The target is hydroxyacylglutathione hydrolase from Bacilli.

Target sequence: MNINLVKAFSDNYIWIIEEGTEAIVVDPGEAEKVLDYLEEKQLLLNSILLTHNHDDHIGGVQQISAKYPDASIYGPKETGDIADHIVVDGDSFNLLGQNFQVLKTGGHTQGHISFLMGNALFCGDALFSAGCGRVFTKDYQAQYDALQKFKQLEDEVQVYAAHEYTQTNLRFAHSMQPSNAAISEALNQVNEMRSKGKPTLPTTIGREKKINLFLQAEKMEDFKELRNARDEF

Starting binder sequence: SEARFRRQVARYTRHTEKFARWIARDLRKYAKALEEGAPEAEKQAIRDMIALNSAMYAKSRARLELAYRGELGEDEDPFR

All structures and effects on binding described here are computed, not measured.

## Variant 1

With R11G, K18A and L52I in the starting binder, predicted binding is greatly reduced. Originally, R11 forms a salt bridge with target D70, K18 hydrogen-bonds to target S65 and the P69 backbone, and L52 rests against target Q63 and A66. Glycine and alanine cannot supply those polar contacts, a plausible cause, but the variant has no reliable pose to confirm it. The starting design remains the current lead.

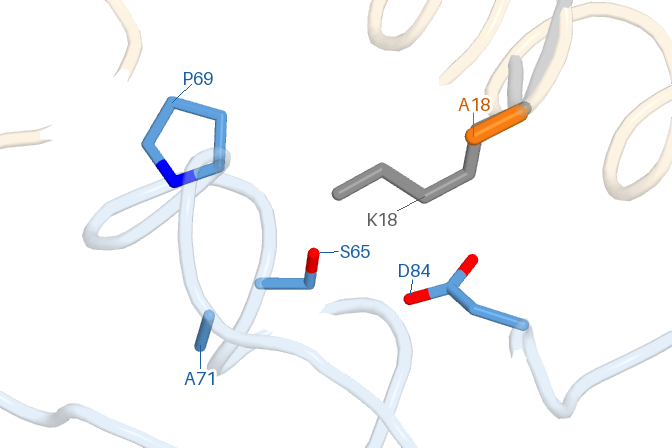
K18A overlaid on the earlier pose, with the old side chain gray, the new one orange, and target S65, P69, A71 and D84 blue. Here and below, any dashes link polar atoms that lie close in one sampled model; some don't hold up in repeat predictions, and the text doesn't count them.

## Variant 2

The changes H15F, K18I and F79Y put the design far behind in the prediction, with no dependable placement. In the current lead, H15 on the binder's first helix hydrogen-bonds to target D70 and the P69 backbone, while loop residue F79 touches target L44 and D70. Hydrocarbon side chains at 15 and 18 cannot donate hydrogen bonds, which may matter more than the added hydroxyl at 79.

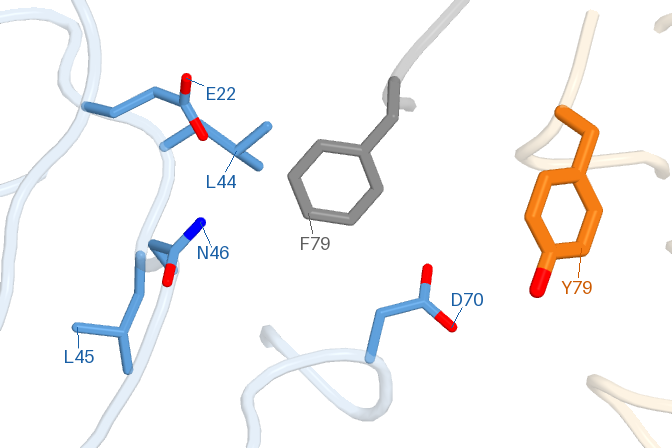
F79Y overlaid on the earlier pose, near target L44, L45, N46 and D70.

## Variant 3

When R21G, W22Y and N53T are combined, the modelled interface improves. W22 lay against target V61, Q62, S65, I73 and I82. The smaller tyrosine gives up V61 and I73, keeps the hydrogen bond to the I82 backbone and adds one to S65.

G21 loses arginine's links to target A83 and D84, but binder K18 now pairs with D84 and bonds to the target's A71 backbone, releasing S65. Binder F19 gains contact with S65, and position 53 only grazes target Q62 before and after. No change can be credited alone, and all three pass into the new current lead.

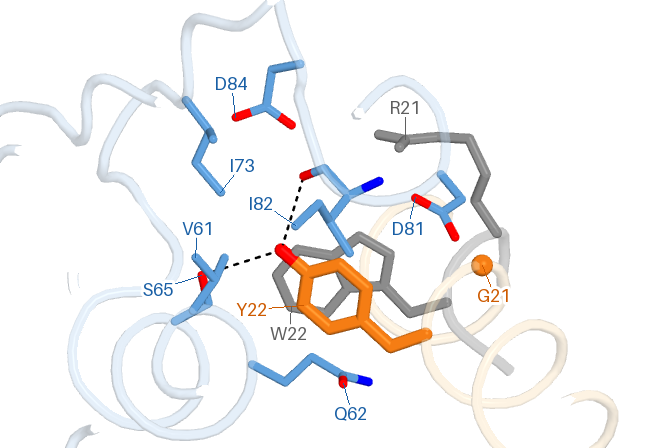
W22Y and R21G among target V61, Q62, S65, I73, D81, I82 and D84.

## Variant 4

Y22W with F79L comes out behind in the prediction. Tryptophan reaches target V61 again but lacks tyrosine's hydrogen bonds to S65 and I82. Binder F19 also leaves S65, and binder R25 loses a hydrogen bond to Q62. New contacts, including L79 against target L44, apparently do not compensate. The larger ring may fit less comfortably, and Y22 stays.

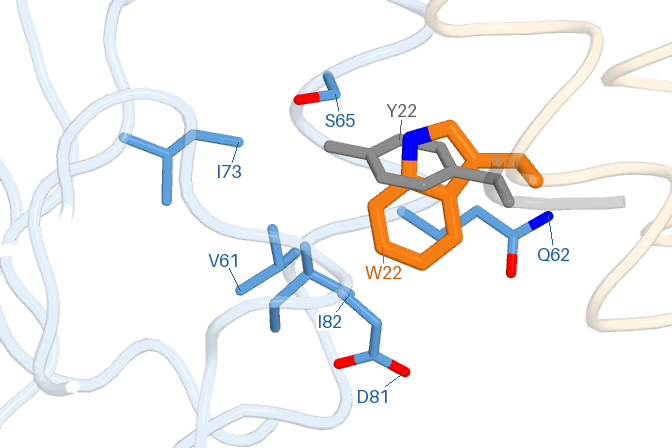
Y22W beside target V61, Q62, S65, I73, D81 and I82.

## Variant 5

Predicted binding drops sharply with D26H and F79V. Binder D26 accepts a hydrogen bond from target Q62, whereas histidine only brushes that residue, and the bond from R25 to Q62 disappears too. Position 79 has no stable target contact in either design, so the disrupted bonding around Q62 is the likelier cause.

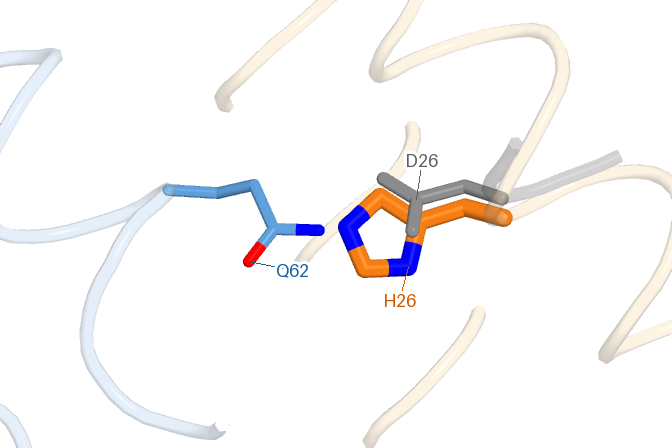
D26H next to target Q62.

## Variant 6

The modelled interface deteriorates severely under H15K and M49I, leaving no trustworthy pose. In the current lead, H15 sits against target P69 while bonding to D70, and M49, on the second helix, lies against target Q62. Lysine's charge should suit D70, but its length may not, and branched isoleucine may lack methionine's reach. Either could be responsible.

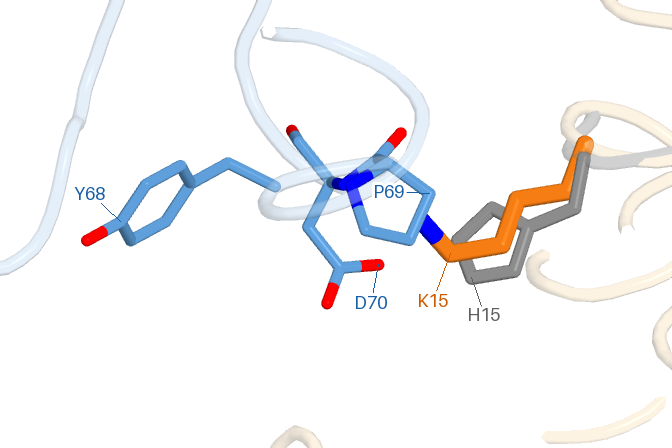
H15K overlaid on the earlier pose, near target Y68, P69 and D70.

## Variant 7

Y22A and R28L together fall far behind in the prediction. Alanine touches only target Q62, giving up the ring's packing and hydrogen bonds at S65 and I82. R28 had only a glancing contact with target D81, and leucine makes no lasting one. The space vacated at 22 therefore probably explains most of the loss.

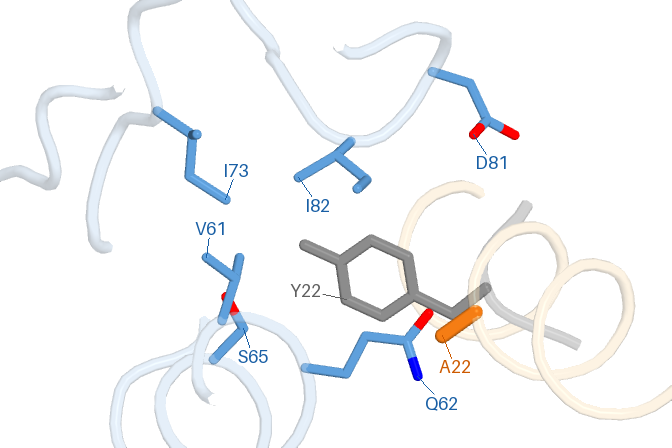
Y22A with target V61, Q62, S65, I73, D81 and I82.

## Variant 8

For H15Y, Y22T and M49Y, predicted binding is much reduced, and the binder cannot be placed with confidence. Threonine has a hydroxyl but is probably too short to span target Q62, S65 and I82 as Y22 does. The new tyrosines also add bulk where H15 meets P69 and M49 meets Q62, so the cause remains unresolved.

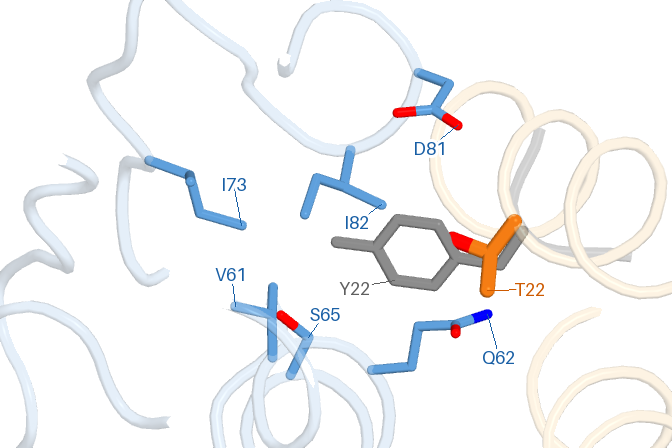
Y22T overlaid on the earlier pose, among target V61, Q62, S65, I73, D81 and I82.

## Variant 9

Pairing G21R with Y22F brings the design out ahead in the prediction. Arginine restores the salt bridge to target D84, and it generally favors a helix more than glycine does. Phenylalanine gives up tyrosine's hydrogen bonds, yet still packs against Q62, S65 and I82 and also reaches I73. This suggests that the site needs a well-fitting ring more than a polar group. The gain cannot be divided between the changes, and both enter the current lead, which retains T53.

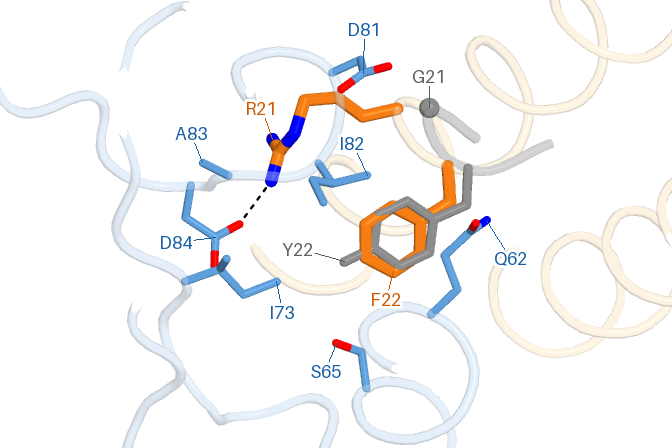
Y22F and G21R near target Q62, S65, I73, D81, I82, A83 and D84.

## Variant 10

R21M, R25H and M49Y make the modelled interface deteriorate. M21 trades the salt bridge with target D84 for packing on D81. H25 still touches D81 and I82, but a hydrogen bond to D81 replaces arginine's salt bridge, and the bond to Q62 is gone. Y49 keeps contact with Q62 and bonds to the target's G59 backbone, while binder R28 now pairs with D81. The setback despite these additions suggests that this acidic loop prefers arginines at 21 and 25.

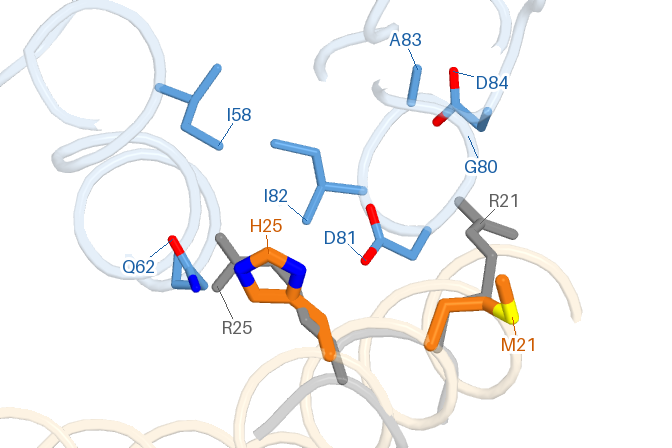
R25H and R21M near target Q62, G80, D81, I82, A83 and D84.

## Variant 11

With H15Q and D26E, predicted binding is essentially unchanged. Glutamine reproduces histidine's packing on target P69 and its hydrogen bond to D70. Glutamate keeps the bond to target Q62 and adds some packing there, while the binder's terminal loop shifts its contacts toward target L44 and D70. Both replacements preserve the polar roles, which probably explains the tolerance. The current lead keeps H15 and D26.

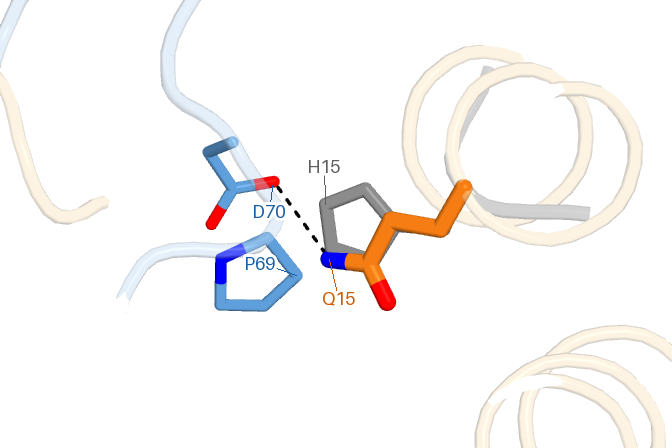
H15Q beside target P69 and D70.

## Variant 12

A variant carrying F19M and D26S comes out behind in the prediction. F19 covers target S65, A66 and P69, whereas flexible methionine only skims S65 and A66. S26 still hydrogen-bonds to target Q62. The lost aromatic packing is thus the more visible explanation, although removing the charge at 26 may contribute.

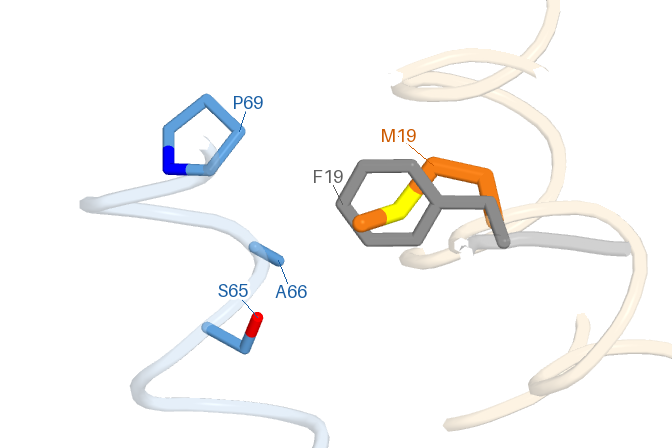
F19M facing target S65, A66 and P69.

## Variant 13

Combining R11K, F22I and D26S causes a steep fall in predicted binding, and no credible pose emerges. Lysine retains the charge that R11 offers target D70, and serine has already proved able to bond to Q62 in the model. Suspicion falls mainly on isoleucine, which is hydrophobic but lacks the flat face that F22 sets among target Q62, S65, I73 and I82.

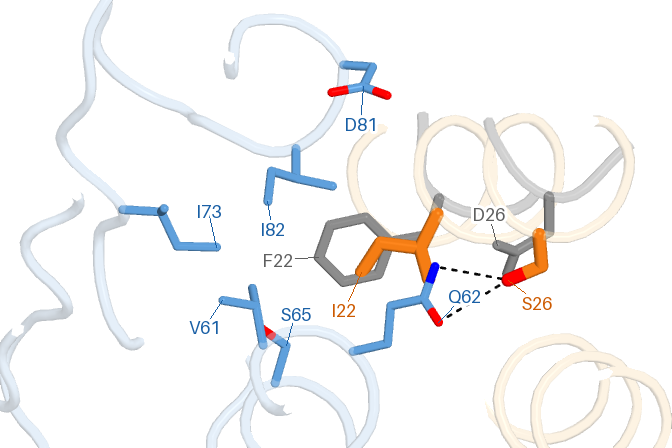
F22I and D26S with target V61, Q62, S65, I73, D81 and I82.

## Variant 14

After F19V, R25E and L52F, the modelled interface deteriorates drastically and the binder's position is uncertain. Glutamate puts a negative charge where R25 paired with target D81, so repulsion is likely. Valine also shrinks the surface that F19 offered S65, A66 and P69, while phenylalanine may crowd Q63 and A66. These effects cannot be separated.

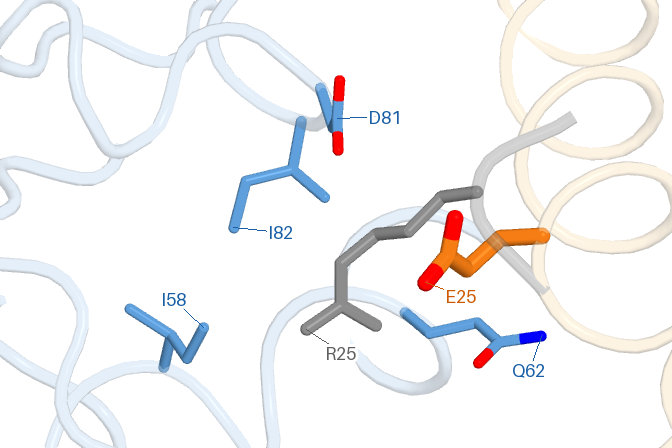
R25E near target I58, Q62, D81 and I82.

## Variant 15

K18F and L52Q leave predicted binding far weaker, without a convincing pose. In the current lead, K18 links the target's A71 backbone and D84, and phenylalanine can bond to neither. Glutamine brings a polar amide to where L52 packs on Q63 and A66. Each swap plausibly mismatches its surroundings, and neither is kept.

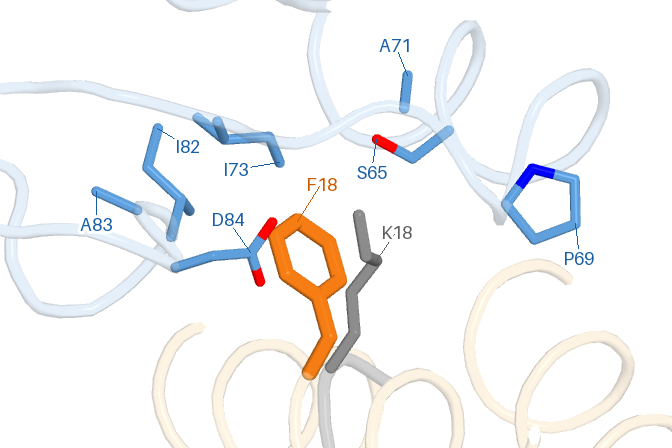
K18F overlaid on the earlier pose, near target S65, P69, A71, I73, I82 and D84.

## What the target favors

The best design is variant 9, which comes out far ahead of the start in the prediction and has a confidently modelled interface. Since position 21 has returned to arginine, its net changes are W22F and N53T.

Final binder sequence: SEARFRRQVARYTRHTEKFARFIARDLRKYAKALEEGAPEAEKQAIRDMIALTSAMYAKSRARLELAYRGELGEDEDPFR

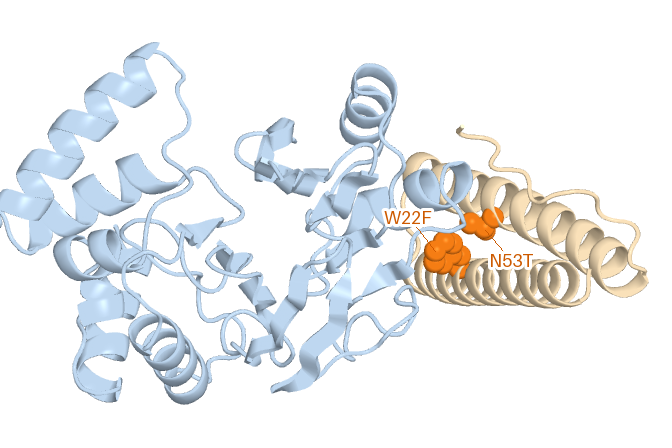
The whole final complex, with the target pale blue, the binder pale orange and the side chains that differ from the start as orange spheres.

The predictions favor an aromatic center on the binder's first helix, with F22 among target Q62, S65, I73 and I82, and F19 over S65, A66 and P69. Tyrosine also serves at 22, and tryptophan appears less suitable. On the second helix, they favor keeping M49, L52 and M56 against the target helix bearing Q62, Q63 and A66, although M56 is never varied.

Around this center, they favor positive side chains facing the target's aspartates: R11 at D70, K18 and R21 at D84, and R25 at D81. Position 15 suits a moderately sized hydrogen-bond donor, histidine or glutamine, and position 26 suits aspartate or glutamate to accept a bond from Q62.

Because the changes always come in groups, the cautions are inferences. The predictions disfavor non-aromatic residues at 19 and 22, nonpolar ones at 18, large aromatics or lysine at 15, histidine at 26 and a negative charge at 25.